Interviewer: The target is a YHS domain-containing protein from Pseudomonadota, or possibly one domain of it: MPSRLRIALVALIVLAASACSTRNVVGDGDDAELMLRGNDPVAYHTVGKPVKGDPAIKTLHDGLTYRFASESNKKIFVAAPERYVPAFGGYCASGAHYALKARIGADTFKIVDGRLYLFGSPRSRRHWELDQAANIKLGEWYWENETKDRPDRLQNWYRYTFRVPHYKTDAELEAEWQRRYGKK

The starting design is a 63-residue minibinder: MSFFDFNKSYEALTEEEQEFYRQVGMEFIRRKGYDDPEDFPIDQLDLAEVEALFLEFLARKAQ

Predicted complex (target, then binder):
């Protein structure tokens, strides 16, 4: 594919403003802004694994749709939503301390102090764990002070283009993980 | 259930595509009065302005 065509295609992706969201949502059926790919936000805590919610058992919270595996879980969520909504708008926690809003699935996760964190892969999760408390604190600072209300495509374009000074590549993080936990 | 509908990541871009993004970014902050991305107040990012600048750069490359 010619470079000019690829550049045009990349620019059109950025210009697709209707695909920009401030939370990690997808459309599914009548649910235009579905969180957690339809997984039950309570079940991560009570069952310890991703559990698909029933499309008929759902609620809106802050304009976002959450589905539940049971009416009981729906009641639990509605009573205390802040306990069960995922950190960082459901974006990848391993990007949050780099001010990124990376869209990922909802199958790789970790509960830390009662809060749900999501990751694109087990590799991303283990890299995040190398400095977990600091990554949580810095990610929360960026979320509150910079990223939570900015469209994810716009935020990601800027922060991928101009990396934060403390940015570490996947290769750098894997080397550190291997140094700490790898077989010697 | 692992694939997503999201934007192409920066790491998947070619070096030419990354440089194009950088050129647009540097021009955007320059028009706001900044020459260093670390000094730029990111709350001045505006989607419509960024989209317009991308279109302008694409028109320049077509020439």
């Amino acid at each position: 594919m010619p470079s000019r065509l690829r550049i045009a295609l990349v620019a059109l992706i950025v210009l697709a403003a209707s695909a920009c969201s401030t939370r990690n949502v997808v459309g599914d059926g009548d649910d235009a802004e579905l969180m957690l790919r339809g997984n039950d936000p309570v079940a991560y805590h009570t069952v310890g694994k991703p559990v698909k919610g029933d499309p008929a058992i759902k609620t809106l919270h802050d304009g976002l749709t959450y589905r539940f595996a049971s009416e009981s879980n729906k009641k639990i969520f509605v009573a205390a939503p802040e306990r069960y909504v995922p950190a960082f708008g459901g974006y990848c926690a391993s990007g949050a301390h780099y001010a990124l809003k990376a869209r990922i699935g909802a199958d790789t996760f970790k509960i830390v102090d009662g809060r749900l964190y999501l990751f694109g892969s087990p590799r991303s999760r283990r890299h995040w764990e190398l400095d977990q408390a600091a990554n949580i604190k810095l990610g929360e600072w960026y979320w509150e002070n910079e990223t939570k209300d900015r469209p994810d495509r716009l935020q990601n374009w800027y922060r991928y283009t101009f990396r934060v000074p403390h940015y570490k590549t996947d290769a750098e993080l894997e080397a550190e993980w291997q140094r700490r936990y790898g077989k010697k | 259930m692992s694939f997503f509908d999201f934007n192409k990541s920066y790491e998947a871009l070619t070096e030419e595509e990354q440089e194009f993004y950088r050129q647009v970014g540097m021009e955007f902050i320059r028009r706001k009065g900044y020459d260093d991305p670390e000094d730029f107040p990111i709350d001045q990012l505006d989607l419509a302005e960024v989209e317009a600048l991308f279109l302008e750069f694409l028109a320049r490359k077509a020439q």

Where do they meet?

Designer: The binder rests against the target's largely hydrophobic N-terminal helix and an aromatic-rich stretch around target Trp157, Tyr158 and Tyr160. All structures and binding effects here are a model's predictions, not measurements. Each trial mutates the baseline, the best binder so far.

Interviewer: The first trial is Met1Leu/Phe4Trp, in the binder's opening loop, where neither residue holds a steady contact. Does predicted binding survive intact?

Designer: No, it weakens sharply. Neither replacement finds a steady contact, and the pose shifts, bringing binder Tyr10 against target Arg163. The contacts don't explain so large a loss.

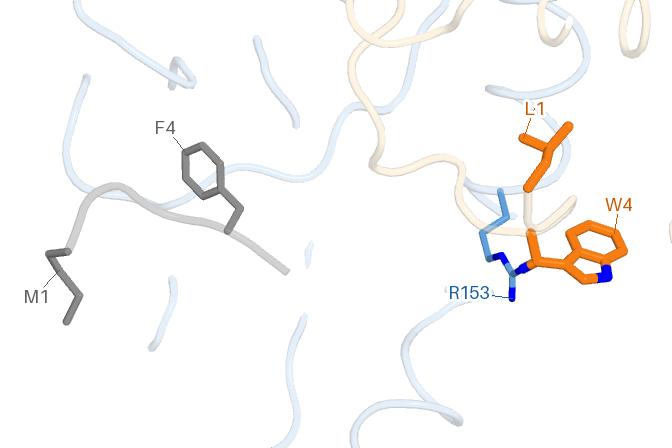
Met1Leu/Phe4Trp near target Arg153, with the old binder laid onto the new pose, old side chains gray, new ones orange and target residues blue. Each close-up shows one of several predicted models, with close polar atoms joined by dashes; a bond that most other predictions lack is treated as absent in the text.

Interviewer: Tyr21, in the binder's second helix, packs against target Trp157. What happens to binding in the Tyr21Asn variant?

Designer: It likely goes up, and this becomes the baseline. Asn21 hydrogen-bonds to Trp157, and binder Phe6 now packs on that tryptophan too. A compact polar partner seems to suit it better than a bulky ring.

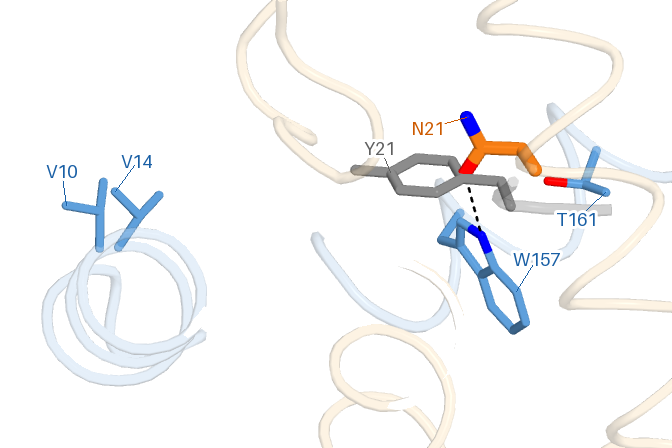
Tyr21Asn with target Val10, Val14, Trp157 and Thr161.

Interviewer: Tyr10, in the binder's first helix, lies against target Tyr160, while loop residue Asp46 grazes target Leu154. How would you describe the impact of Tyr10Leu/Asp46Ile on binding?

Designer: Negative, most likely. Leu10 still meets Tyr160, Ile46 has no steady partner, and the pose moves. Leucine may be a poor substitute for aromatic packing, but either mutation could be responsible.

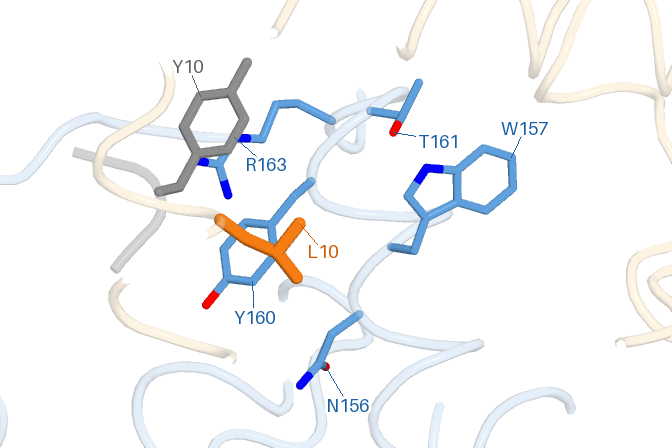
Tyr10Leu with target Asn156, Trp157, Tyr160, Thr161 and Arg163.

Interviewer: Leu47, in the binder's third helix, packs on target Leu154. Tell me what Leu47Glu does to predicted affinity.

Designer: It leaves it about the same, and the baseline stays. Glu47 only brushes target Cys20 and Leu154. Losing that packing costs little, which suggests a peripheral position where a charge can face water.

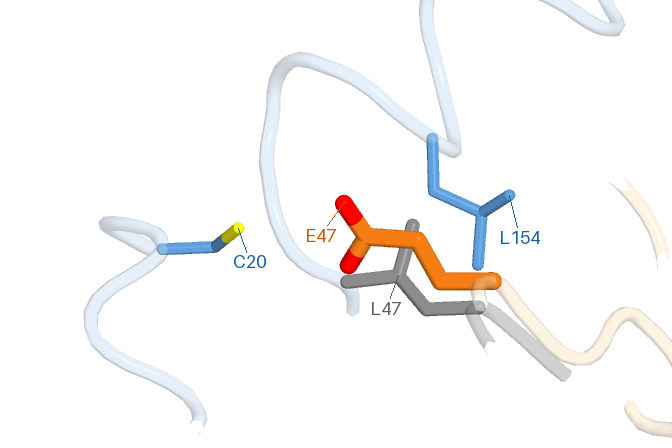
Leu47Glu with target Cys20 and Leu154.

Interviewer: Binder Leu45, in the loop before that helix, rests on target Leu154 and Tyr158. Is binding preserved in the Leu45Phe variant?

Designer: No, it's predicted to be greatly reduced. The model can't place this binder with confidence, so there are no new contacts to read. Perhaps a rigid ring doesn't fit where branched leucine does.

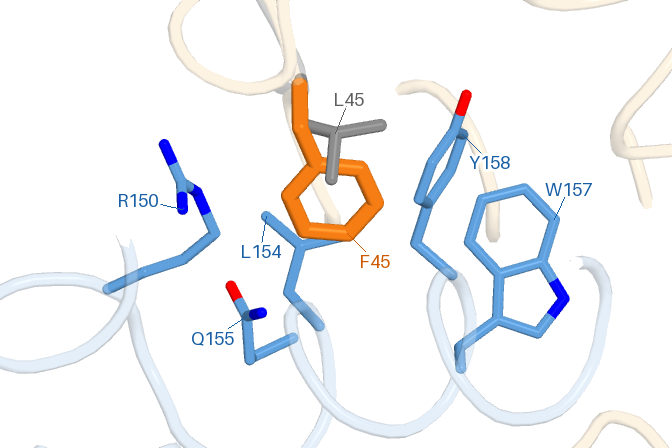
Leu45Phe laid onto the earlier pose, with target Leu154, Trp157 and Tyr158.

Interviewer: Ile42, in the same loop, packs on target Glu146, Arg150 and Tyr158, and makes a backbone hydrogen bond with Arg150. Does predicted binding survive Ile42Tyr intact?

Designer: No, it falls steeply, and no reliable pose emerges. Tyrosine is plausibly too long for this niche and could displace the loop, backbone bond included.

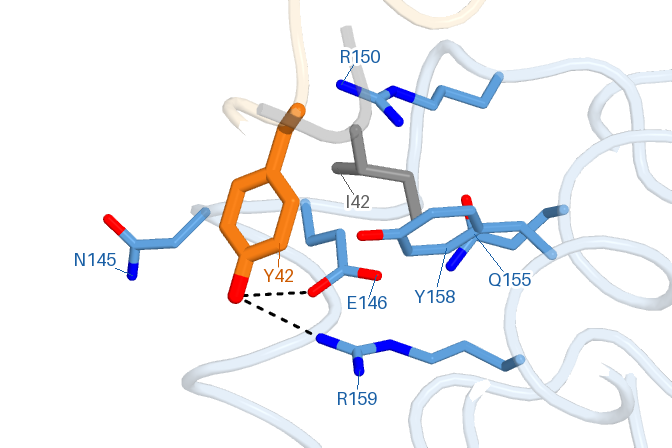
Ile42Tyr with target Glu146, Arg150, Tyr158 and Arg159.

Interviewer: Back to binder Leu45 and its packing on target Leu154 and Tyr158. What happens to binding with Leu45Tyr?

Designer: It likely goes far down, again with an uncertain pose. Rings with and without a hydroxyl fare alike, which points to size or shape as the trouble.

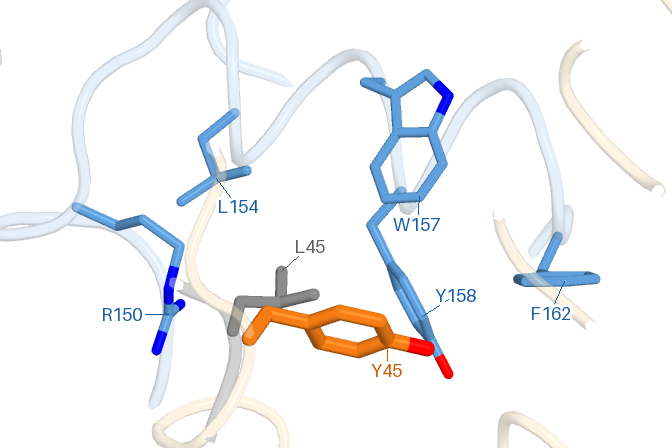
Leu45Tyr laid onto the earlier pose, with target Leu154, Trp157 and Tyr158.

Interviewer: Binder loop residue Glu38 touches target Pro165, and Phe54, in the third helix, packs on target Trp157. How would you describe the impact of Glu38Gly/Phe54Tyr?

Designer: Negative for binding, most likely. Gly38 loses its contact, while Tyr54 keeps its packing and adds a hydrogen bond to Trp157. The pose shifts, with binder Tyr10 reaching target Arg163 and binder Leu45 reaching Trp157. Glycine may loosen the loop, or the hydroxyl may sit awkwardly; this pair can't tell us which.

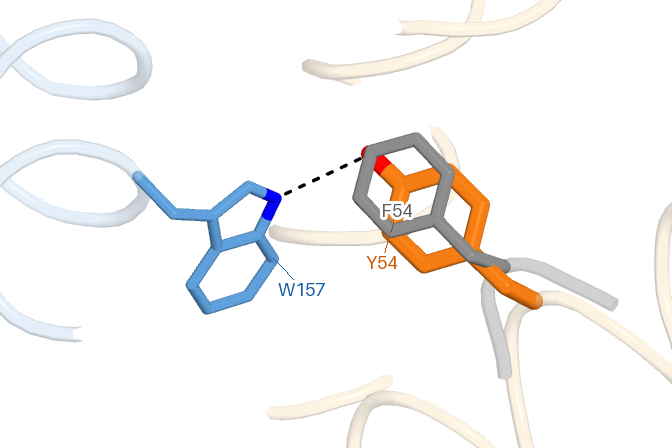
Phe54Tyr with target Trp157.

Interviewer: Binder Asn21 hydrogen-bonds to target Trp157. Tell me what Asn21Ala does to predicted affinity.

Designer: It lowers it a great deal. Ala21 only skims target Trp157 and Thr161, and fresh contacts from binder Glu16, Glu17 and Arg22 don't compensate. So asparagine's advantage over tyrosine probably comes from its hydrogen bond, since simply being small isn't enough.

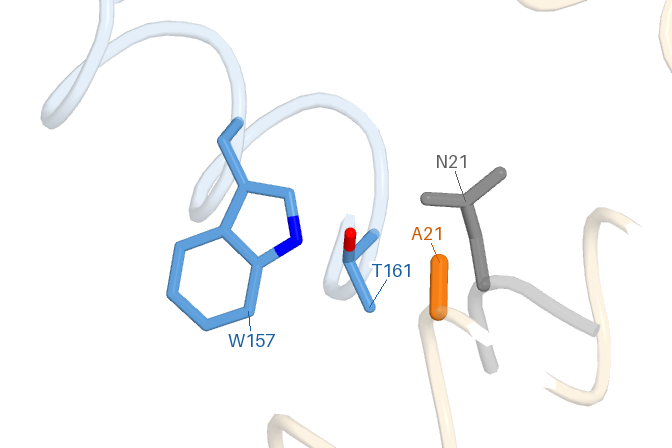
Asn21Ala with target Trp157 and Thr161.

Interviewer: Binder Glu38 packs on target Pro165, and binder Asp46 lightly touches target Leu154. Is binding preserved in the Glu38Gln/Asp46Thr variant?

Designer: Preserved and improved, by prediction, so both mutations enter the baseline. Gln38 keeps Pro165 and hydrogen-bonds to the backbone of target Arg163, while Thr46 remains marginal. Glutamine's amide can donate a hydrogen bond, which glutamate cannot. That is a plausible explanation, though the pair doesn't isolate it.

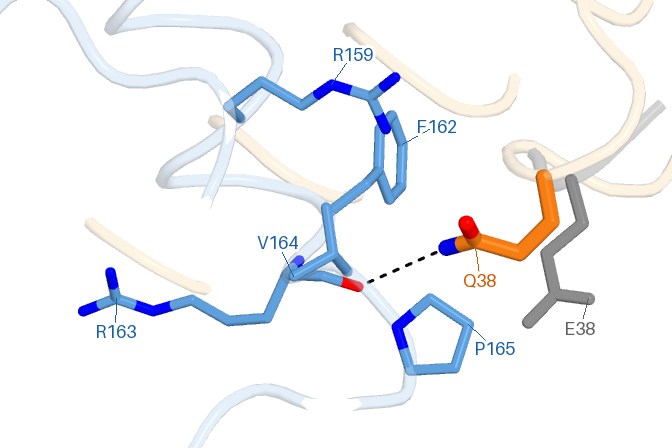
Glu38Gln with target Arg159, Phe162, Arg163 and Pro165.

Interviewer: Ile29, in the binder's second helix, grazes target Tyr158, and loop residue Phe40 packs against it. Does predicted binding survive Ile29Leu/Phe40Tyr intact?

Designer: No, it weakens badly, with no trustworthy pose. The added hydroxyl might be buried without a partner, or leucine might disturb the binder's own packing. The two effects can't be separated.

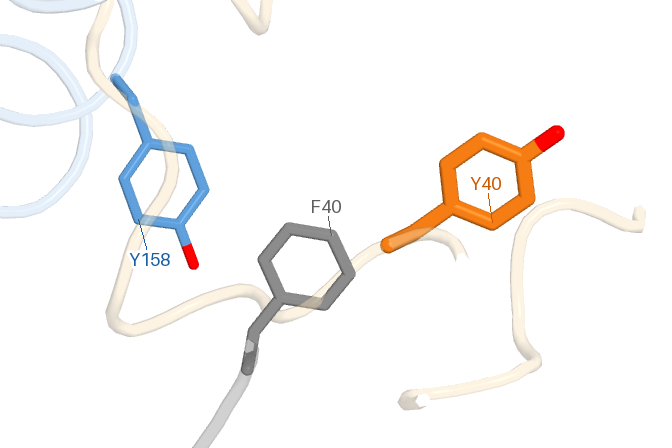
Phe40Tyr laid onto the earlier pose, with target Tyr158.

Interviewer: Binder Gln38 holds the target's Arg163 backbone and Pro165, while binder Ile42 packs on target Glu146, Arg150 and Tyr158. What happens to binding with Gln38Glu/Ile42Leu?

Designer: It likely goes down. Glu38 keeps Pro165 but trades the backbone bond for a salt bridge with target Arg159. Leu42 keeps Glu146 and Tyr158 but loses Arg150. Binder Glu17 gains packing on target Arg6, yet either loss could outweigh that.

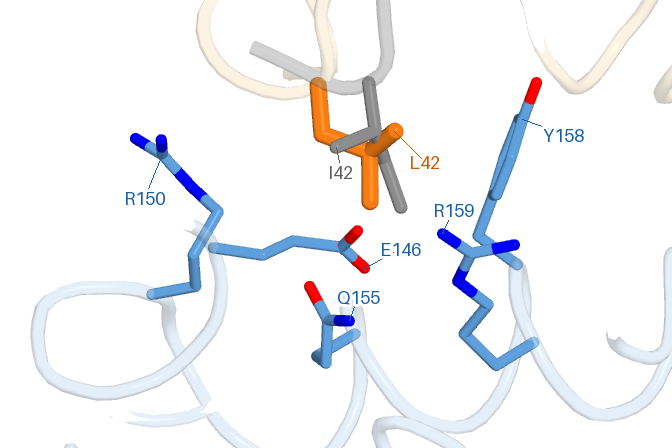
Ile42Leu with target Glu146, Arg150, Tyr158 and Arg159.

Interviewer: Glu15, in the binder's second helix, has no steady contact. Lys61, in the third, packs on target Arg4 and shares a backbone hydrogen bond with it. How would you describe the impact of Glu15Pro/Lys61Arg on binding?

Designer: Negligible, most likely, so neither is kept. Neither new residue holds the target, and binder Phe6, Phe54 and Leu58 lose some packing along its N-terminal helix. Those contacts may be dispensable, and proline is often tolerated at the start of a helix.

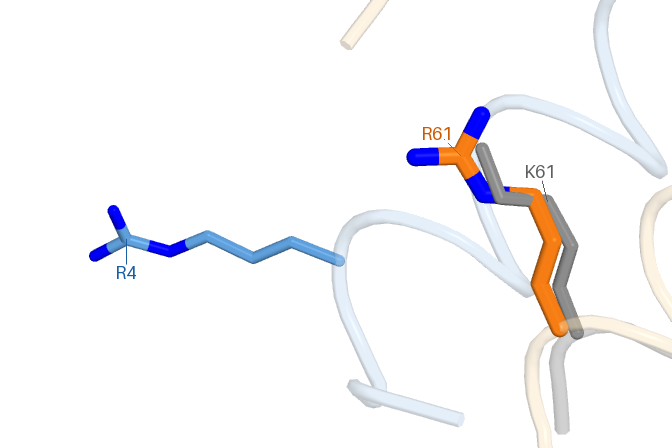
Lys61Arg with target Arg4.

Interviewer: Now Gln38Glu alone, replacing the binder residue that engages the target's Arg163 backbone and Pro165. Tell me what it does to predicted affinity.

Designer: It lowers it. Glu38 again keeps Pro165 and pairs with target Arg159. This isolates glutamine's advantage: its backbone hydrogen bond appears to be worth more than the salt bridge, perhaps because water competes for exposed charges.

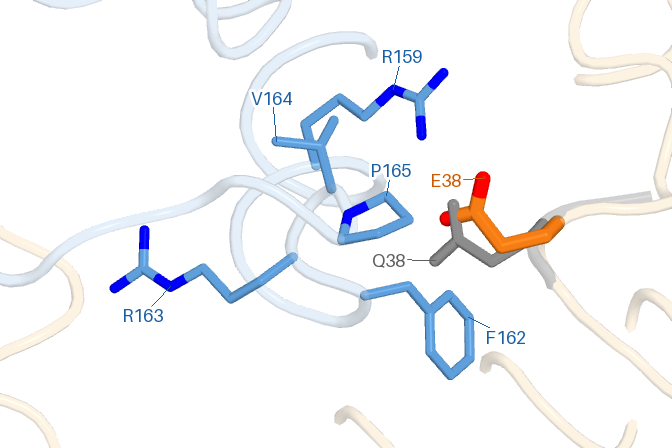
Gln38Glu with target Arg159, Phe162, Arg163 and Pro165.

Interviewer: In the binder's second helix, Phe20 packs on target Ile7 and Ile29 brushes target Tyr158. Is binding preserved in the Phe20Leu/Ile29Leu variant?

Designer: No, it's expected to be much reduced, and the pose is unresolved. Both pairs containing Ile29Leu fare this way, which makes it a suspect, but each also alters a phenylalanine that contacts the target.

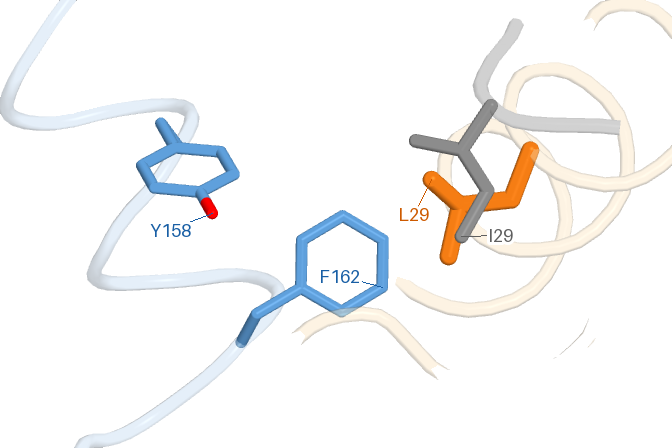
Ile29Leu with target Tyr158 and Phe162.

Interviewer: Take Ile42Leu alone, where the binder's isoleucine packs on target Glu146, Arg150 and Tyr158. Does predicted binding survive intact?

Designer: Yes, essentially intact, though the baseline keeps isoleucine. Leu42 packs on Glu146 and Tyr158 and meets Arg150 through a backbone hydrogen bond. The pose shifts, and binder Phe6 leaves target Val14. This niche seems to accept either medium-sized aliphatic residue, so the Gln38Glu/Ile42Leu loss probably comes mainly from position 38.

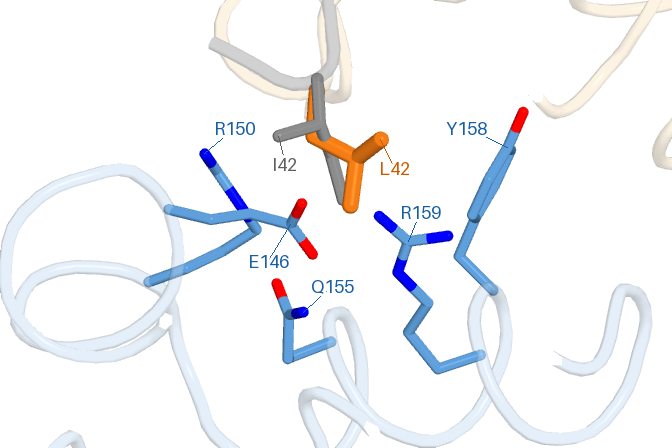
Ile42Leu with target Glu146, Arg150, Gln155 and Tyr158.

Interviewer: Phe6, in the binder's first helix, packs on target Val14, Arg153, Asn156 and Tyr160. Glu17, in the second, forms a salt bridge with target Arg6 and touches target Ile7. What happens to binding with Phe6Asp/Glu17Ile?

Designer: It likely goes down. The pose shifts, Asp6 only glances off target Ala102, Arg103 and Tyr160, and Ile17 packs on target Val10. Broad aromatic packing and a charge pair vanish together, and either could matter.

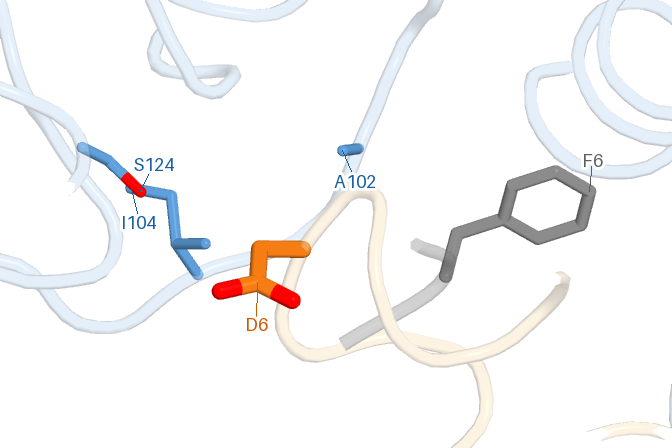
Phe6Asp with target Ala102, Ile104 and Ser124, the old binder laid onto the new pose.

Interviewer: Starting from that same Phe6 packing and Glu17 salt bridge, how would you describe the impact of Phe6His/Glu17Val on binding?

Designer: Negative, most likely. His6 makes no steady contact, and Val17 settles on target Val10. A smaller, polar ring apparently can't take over phenylalanine's packing, but the salt bridge is gone too, so the cause remains open.

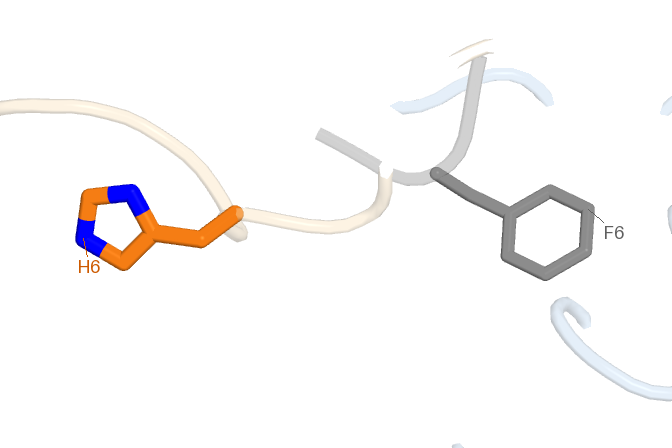
Phe6His, with the old binder laid onto the new pose and no target residue close enough to draw.

Interviewer: Which design comes out best overall?

Designer: The one carrying Tyr21Asn/Glu38Gln/Asp46Thr. It is predicted to bind far better than the start, with a confidently modelled interface: MSFFDFNKSYEALTEEEQEFNRQVGMEFIRRKGYDDPQDFPIDQLTLAEVEALFLEFLARKAQ

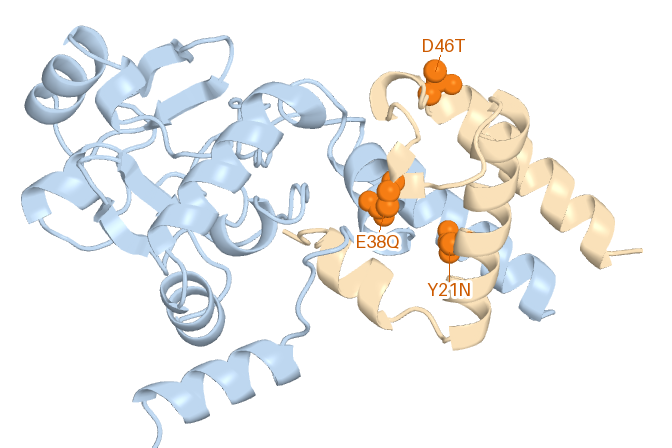
The final complex, target pale blue and binder pale orange, with side chains that differ from the start as orange spheres.

Interviewer: What does this target want from a binder?

Designer: The predictions favor hydrophobic packing with well-placed neutral hydrogen bonds. The clearest polar preferences are binder Asn21 for target Trp157 and binder Gln38 for the target's Arg163 backbone. Around target Leu154 and Tyr158, they favor aliphatic binder residues: leucine at 45, and isoleucine or leucine at 42.

The final model also has binder Phe6 and Tyr10 on target Tyr160, Phe20 on Ile7, Phe40 on Tyr158, Phe54 on Trp157, and Glu17 paired with Arg6. These look worth keeping, as do the binder's Ile29 and opening residues, though that evidence comes only from paired mutations. Binder positions 15, 47 and 61 appear more forgiving.

The predictions argue against aromatic rings at binder positions 42 and 45, alanine at 21, and glutamate at 38, even though it offers a salt bridge.